# Side-chain substitutions in a nanobody directed at acyl carrier protein

Acyl carrier protein poses a problem of mixed chemistry. It is small and strongly acidic, and its helices place hydrophobic side chains close to carboxylates. A binder has to cover the former without stripping the latter of water and leaving them unpaired.

Target sequence: MNEQEIFEKVQTIISEQLGVDKSQVTKDANFANDLGADSLDTVELVMAIEEAFNIEIPDDAAEQISNLQQAVDFISQKVAA

Starting nanobody: QVQLVESGGGLVQAGGSLRLSCTASGRTISDYDVAWFRQAPGKERDRVSAIRARGGRTWYHDSVKGRFTISRDNAKNTVYLQMNSLKPEDTAVYYCAAVLASPSGGGLGKPYWGQGTQVTVSS

Structure prediction before any mutation:
Amino acid sequence: MNEQEIFEKVQTIISEQLGVDKSQVTKDANFANDLGADSLDTVELVMAIEEAFNIEIPDDAAEQISNLQQAVDFISQKVAA
Amino acid sequence: QVQLVESGGGLVQAGGSLRLSCTASGRTISDYDVAWFRQAPGKERDRVSAIRARGGRTWYHDSVKGRFTISRDNAKNTVYLQMNSLKPEDTAVYYCAAVLASPSGGGLGKPYWGQGTQVTVSS
């Protein structure tokens, strides 16, 4: 699984879960500040990511993931293991 | 950290009422935003109602406004969902979820989920 495939899959998930155009989901766009996610939106986003990649995101990792690129970086490390 | 147990589900006739409970252990529920979600067979999970840790603000999905009431009892470490005027389309597994109220961190909140409680509304 390469990073480009992960990036596109996560970008689609974020777009669908937050109800924003993919063009707004840039690699550095902050979920809360730029895309309007609240704490409960992030619950749905975590669930969608964990299901899509069959992974678990620990509390401390989740707190560090605030944009698309950070999610891609975490997922890349998890699925490569 | 926090563990959640739902209760209060069951079978009820249309027009009836149920009160769901979401009781926390391990941590105080007062630090968490709490939401009820529901998932019917073949459907995506939908957020039904939420209550914030700060200020106690509530939110309701349009399909349940005026029928459901969410409340918090921090002394009992419990969040309730009072469901009135139930309809067959309310049939689903209901889950409570808790996430630390972190208004400005920008990161993903890890949800803590209960096991779910079945609500079935017959006509």

All structures and binding outcomes here come from computational prediction, not measurement. Residues are numbered sequentially along each chain, without an antibody numbering scheme. Every substitution is in the binder, and target residues are identified as such. Each variant is built from the working design, the best one up to that point.

## L108→I and K110→Y

In CDR3, L108 packs against target F31, T42, L45, V46, A62 and I65, and forms backbone hydrogen bonds with the last two. K110 rests on target D59. With L108→I and K110→Y in place, the binder is predicted to underperform the starting design. No reliable pose emerges, so the cause cannot be traced to either position.

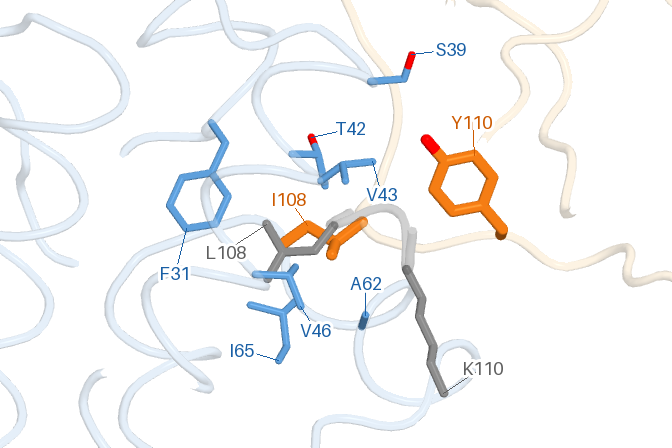
L108→I and K110→Y near target F31, T42, V46 and I65, with old side chains gray, new ones orange and target residues blue. The close-ups each come from a single predicted structure, whose polar contacts are dashed; some don't hold up in repeat predictions, and the text doesn't count them.

## R52→Y and G109→T

R52, in CDR2, forms a salt bridge with target D38, while the G109 backbone hydrogen-bonds to target T42. With R52→Y and G109→T, predicted binding rises sharply, and this becomes the working design.

Y52 lies against target L40, and T109 adds a side-chain hydrogen bond to target T42. Nearby, K110 now reaches target V46, E50 and the I57 backbone. These gains plausibly outweigh an exposed salt bridge, although neither substitution can be credited alone.

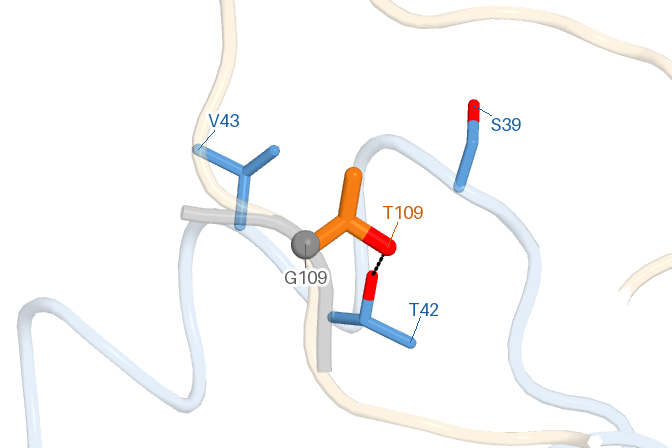
G109→T beside target S39, T42 and V43.

## G105→Y and G107→I

The backbone of G105 hydrogen-bonds to target N30, and G107 only grazes target T42, A62, E63, I65 and S66. The G105→Y, G107→I variant is the stronger predicted binder and is carried forward.

Y105 keeps the backbone bond. I107 packs against target E63, and its backbone bonds to target T42. T109 gains contact with target V43, while L108 loses target T42 and K110 loses target V46. Replacing glycines may help by stiffening the loop.

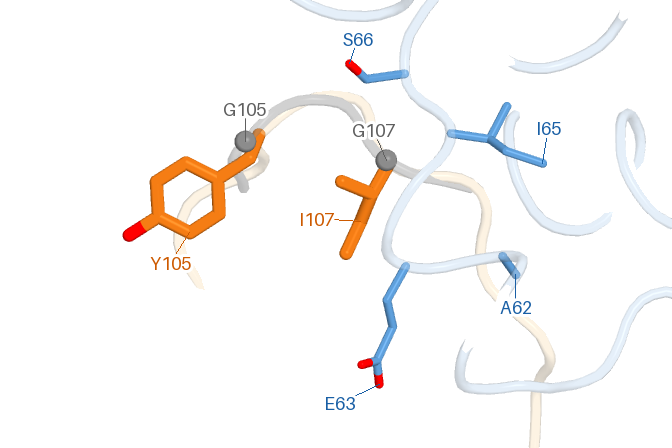
G107→I and G105→Y with target A62, E63, I65 and S66.

## Y52→R and S104→N

Y52 now hydrogen-bonds to target D38 and lies across it and L40. S104, in CDR3, brushes target A32 and A37. With Y52→R and S104→N, the binder falls far behind the working design in the prediction.

R52 restores the salt bridge but gives up target L40, and N104 merely skims target D38 and S39. This again suggests that a ring suits position 52 better than a charge, though N104 may contribute.

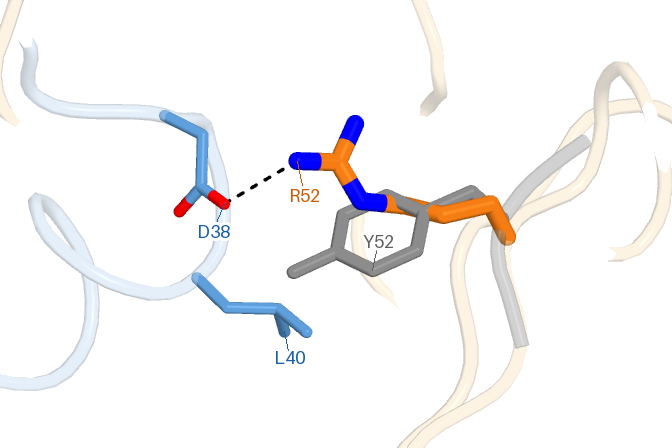
Y52→R beside target D38 and L40.

## Y105→S and L108→I

Y105 holds target N30 through its backbone, and L108 occupies the hydrophobic pocket around target F31. With Y105→S and L108→I, computed binding drops steeply.

S105 retains the bond. I108 touches the same pocket residues but loses the backbone bond to target A62, and T109 leaves target V43. Branching next to the backbone may distort the loop here.

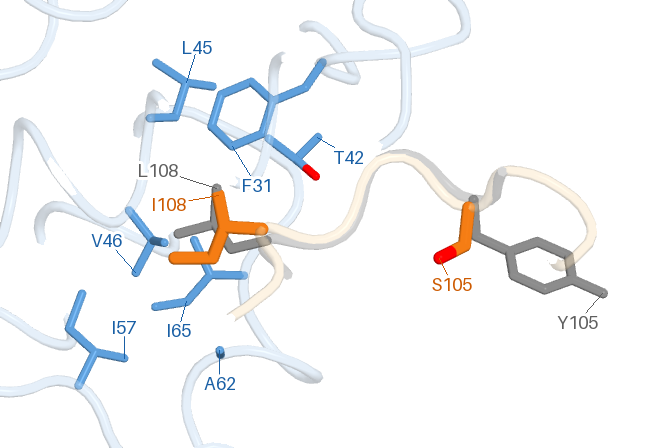
L108→I and Y105→S with target F31, L45, V46, A62 and I65.

## G106→D and L108→V

G106, in CDR3, sits lightly against target N30, F31, A32, T42, I65 and S66, near the pocket holding L108. The G106→D, L108→V variant is predicted to be much the weaker binder.

Its pose is uncertain. Aspartate would bring negative charge to an acidic protein, and valine may be too short for the pocket.

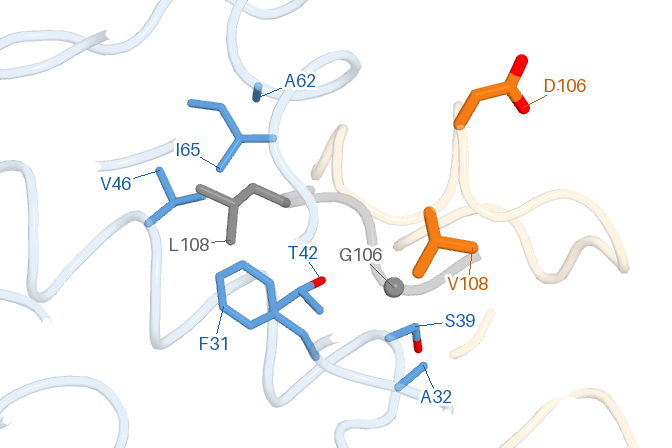
L108→V and G106→D laid onto the earlier design's pose, near target F31, A32, T42 and I65.

## G106→F and T109→I

G106 lies close to the target surface, and T109 hydrogen-bonds to target T42 while packing against V43. With G106→F and T109→I, the modelled binder performs far below the working design.

Both new side chains make only glancing contact, and the backbone bonds from Y105 and I107 disappear. Isoleucine lacks threonine's hydroxyl, and the phenyl ring probably crowds the loop out of place.

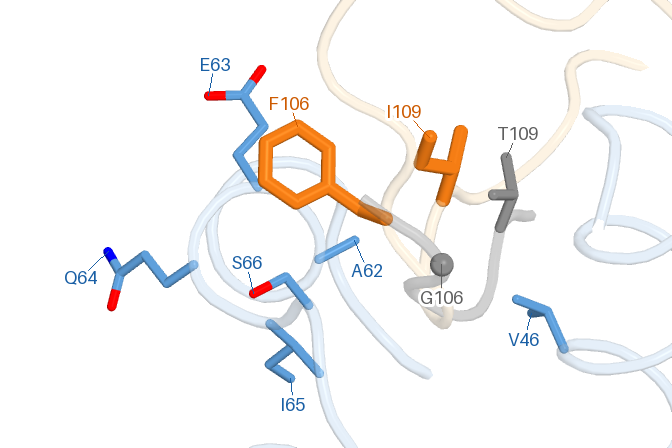
G106→F and T109→I near target V46, A62, I65 and S66, with the old binder laid onto the new pose.

## D33→T and I107→T

D33, in CDR1, hydrogen-bonds to target S39, and I107 contacts target T42 and E63. With D33→T and I107→T, predicted binding falls.

T33 packs against target L40, T107 against target E63 and I65, and binder E44 against target E51. However, the hydrogen bonds at both substituted positions are gone, as is Y52's packing on target D38. The new contacts apparently do not compensate.

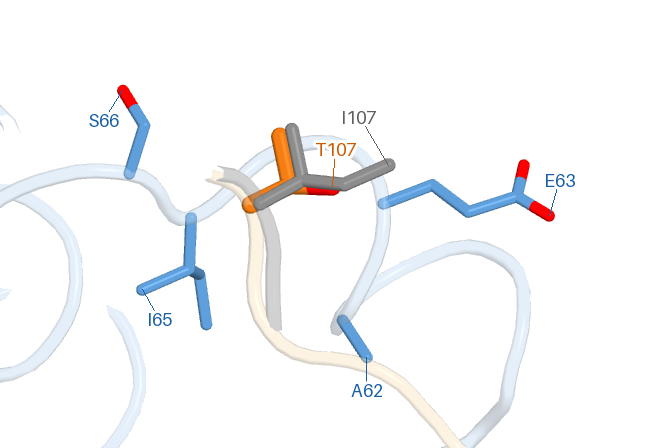
I107→T beside target A62, E63, I65 and S66.

## Y105→F and T109→N

Y105 bonds to target N30, and T109 engages target T42 and V43. The Y105→F, T109→N variant is expected to bind far more weakly.

F105 and N109 both keep their hydrogen bonds, but the packing against target V43 is lost. Threonine's methyl group may therefore matter, although the missing tyrosine hydroxyl is not tested separately.

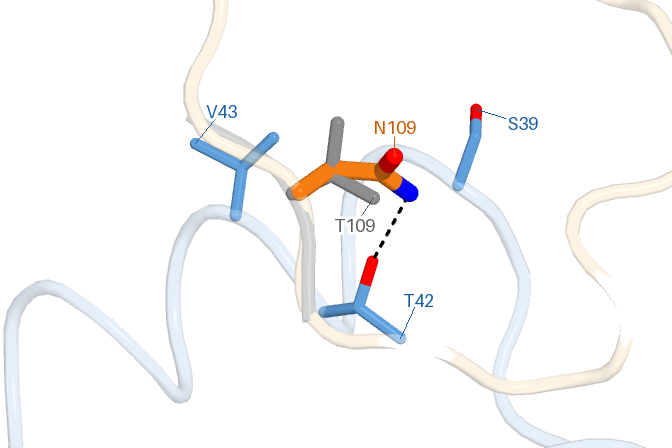
T109→N beside target S39, T42 and V43.

## Y105→T and P111→R

Y105 contacts target N30 through its backbone, and P111, in CDR3, rests on target V43. With Y105→T and P111→R, the binder is predicted to underperform by a wide margin.

The complex has no dependable pose. Arginine may be too long for this hydrophobic contact, despite the target's overall negative charge.

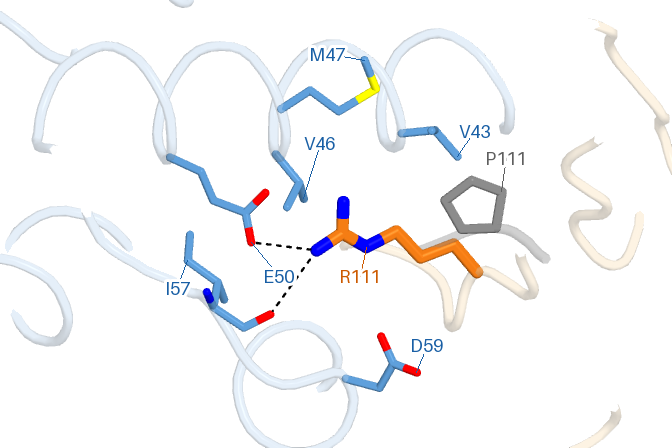
P111→R with target V43, V46, M47 and E50.

## A50→I and L108→Q

A50, in CDR2, hardly reaches target L40, whereas L108 fills the pocket. With A50→I and L108→Q, modelled binding falls sharply.

The pose shifts. I50 packs against target L40, but A35 loses that residue and Y52 loses target D38. Q108 keeps its backbone bonds yet leaves the pocket for target E63 and S66, probably because an amide is costly to bury. New contacts from D33, F37 and Y105 seem not to offset this.

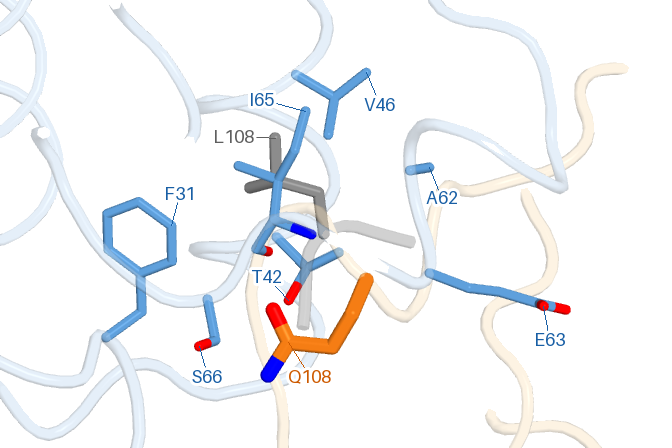
L108→Q with target F31, V46, E63, I65 and S66.

## D33→I and T109→F

D33 and T109 hydrogen-bond to target S39 and T42, respectively. The D33→I, T109→F variant is by far the weaker binder in the prediction.

No credible pose is found. Neither new side chain can hydrogen-bond, and phenylalanine is probably too bulky at 109.

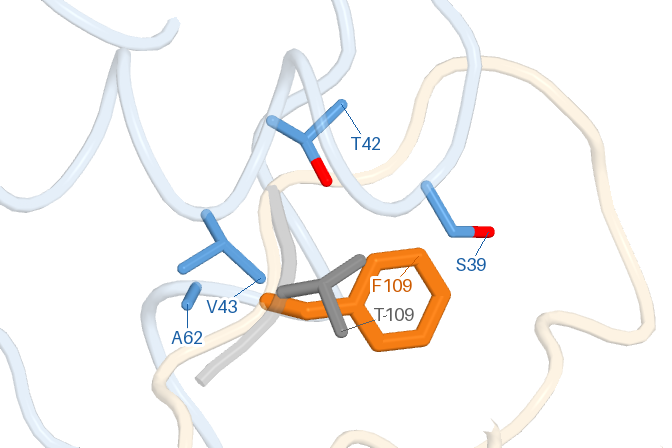
T109→F with target S39, T42, V43 and A62.

## T109→S and K110→R

T109 contacts target T42 and V43. K110 forms salt bridges with target E50 and E56, bonds to the I57 backbone and rests on D59. With T109→S and K110→R, the binder is computed to trail the working design badly.

S109 still bonds to target T42 but, lacking the methyl, misses V43. R110 keeps target E50 and I57, exchanges the E56 bridge for D59 and touches P58. These modest changes do not fully explain so large a loss.

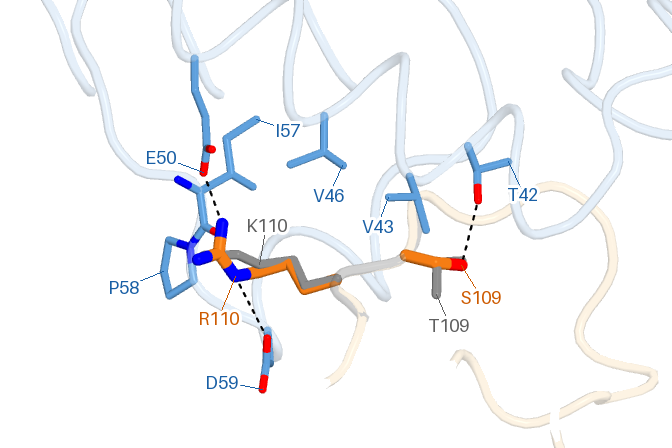
K110→R and T109→S with target T42, V43, E50, I57 and D59.

## I107→G and P111→L

I107 contacts target T42 and E63, and P111 packs against target V43. With I107→G and P111→L, predicted binding declines greatly.

The pose is unresolved. Earlier designs bound in the model with G107, which casts suspicion on leucine's bulk, or on a loop loosened at both positions.

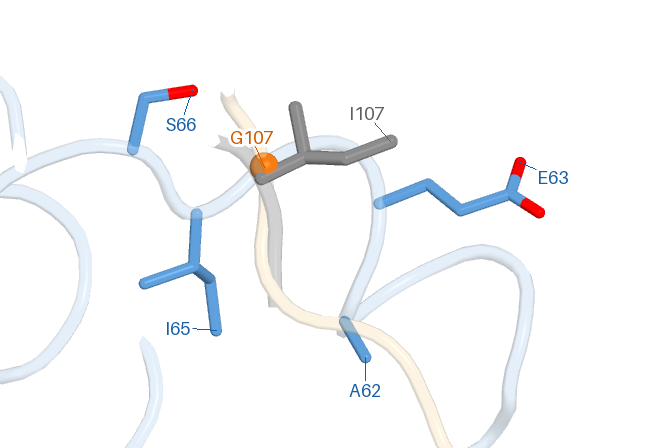
I107→G beside target A62, E63, I65 and S66.

## I107→S and P111→A

The same residues are replaced, I107 at target T42 and E63, and P111 at target V43. The I107→S, P111→A variant is the stronger predicted binder and becomes the working design.

Both smaller residues preserve these contacts, so the contacts alone do not explain the gain. Serine may suit the acidic neighborhood, or alanine may relieve backbone strain.

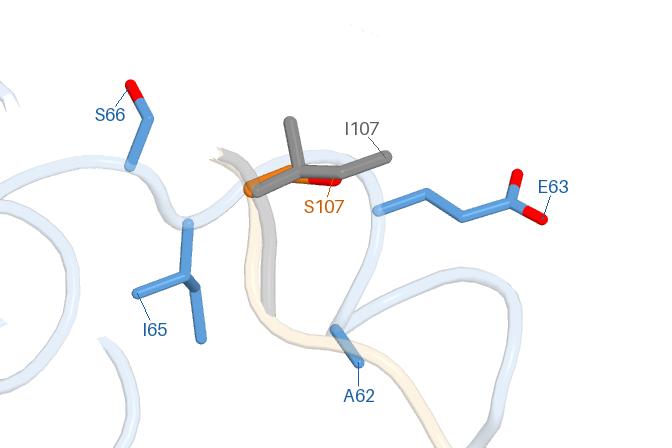
I107→S beside target A62, E63, I65 and S66.

## G106→R and K110→N

G106 skims the surface around target F31, while K110 engages target V46, E50, I57 and D59. With G106→R and K110→N, the binder is predicted to perform far worse.

R106 ends up elsewhere, grazing target E44, M47 and A48, and N110 makes no lasting contact. Asparagine lacks lysine's reach and charge, and arginine probably cannot fit where glycine sat.

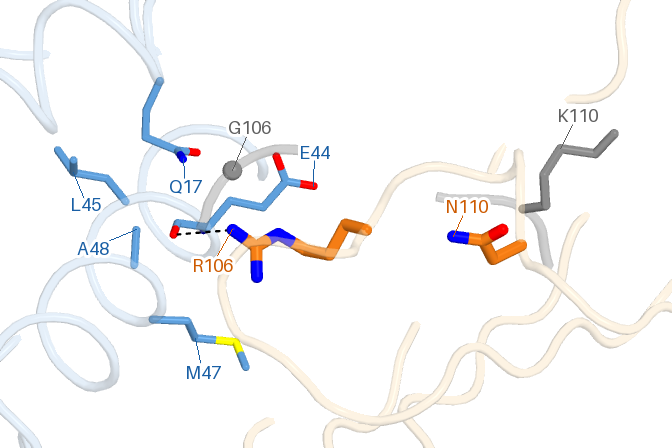
G106→R and K110→N near target E44, M47 and A48, with the old binder laid onto the new pose.

## L108→Q and K110→Y

L108 fills the pocket, and K110 pairs with target E50. With L108→Q and K110→Y, computed binding drops markedly.

No pose can be trusted, plausibly because the hydrophobic anchor and a complementary charge are removed together.

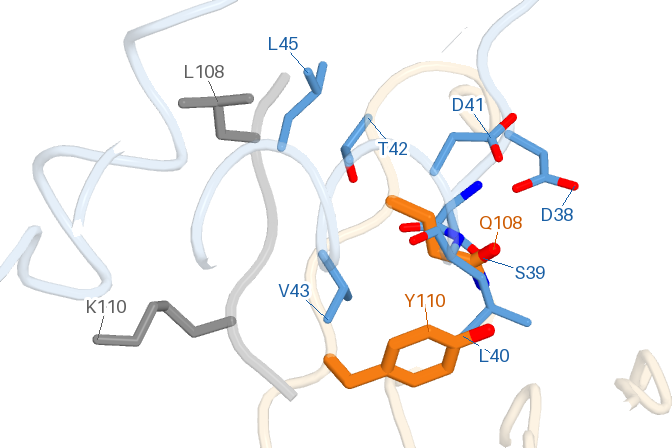
L108→Q and K110→Y laid onto the earlier design's pose, near target L40, T42, V43 and L45.

## Y105→G and S107→F

Y105 now only brushes target N30 and S66, while S107 bonds to target T42 and packs against E63. The Y105→G, S107→F variant is predicted to be neither stronger nor weaker, and the working design is retained.

G105 makes the backbone bond to target N30. F107 loses the bond to target T42 but spreads across E63, Q64, I65 and S66, and V99 gains target L40. Gains and losses may cancel.

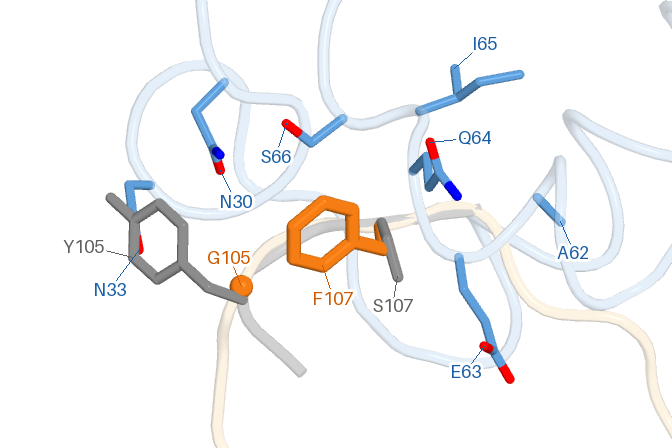
S107→F and Y105→G with target N30, E63, Q64, I65 and S66.

## The design with R52→Y, G105→Y, G107→S, G109→T and P111→A

This is the best design overall. It has a confidently modelled interface and is predicted to bind far better than the starting nanobody.

Final sequence: QVQLVESGGGLVQAGGSLRLSCTASGRTISDYDVAWFRQAPGKERDRVSAIYARGGRTWYHDSVKGRFTISRDNAKNTVYLQMNSLKPEDTAVYYCAAVLASPSYGSLTKAYWGQGTQVTVSS

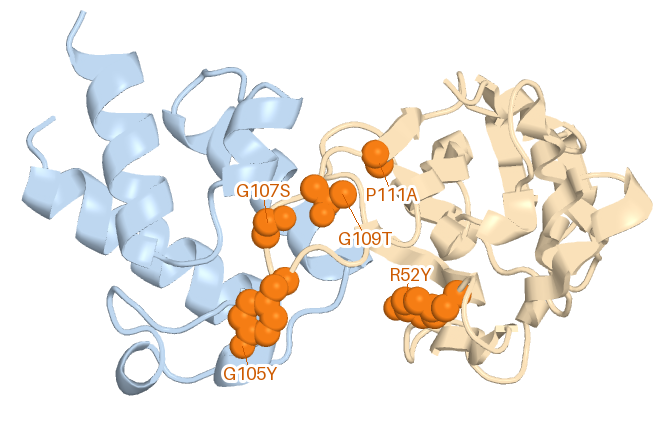
The final complex, with the target pale blue, the binder pale orange and side chains that differ from the start as orange spheres.

## What the target asks of a binder

Because the substitutions come in pairs, preferences at single positions are inferences. The predictions favor a CDR3 anchored by leucine at 108, in the pocket lined by target F31, L45, V46, A62 and I65. They favor threonine at 109, offering a hydroxyl to target T42 and a methyl to V43, and lysine at 110, reaching target E50 and the I57 backbone. Glycine at 106 and a compact residue at 111 complete the loop. Position 107 accepts varied side chains, and tyrosine at 105 is dispensable in at least one combination.

Outside CDR3, they favor tyrosine at 52 over target D38 and L40, and aspartate at 33 for target S39. The framework contributes through untested positions: R47 pairs with target D38, D41 and E44, F37 packs against target E44, and R45 and W113 cover target M47.

The predictions disfavor β-branched or polar residues at 108, bulk at 106, 109 or 111, and loss of the lysine at 110. Although the target is acidic, every variant that introduces an arginine fares much worse, which suggests that charge helps only where the side chain also fits.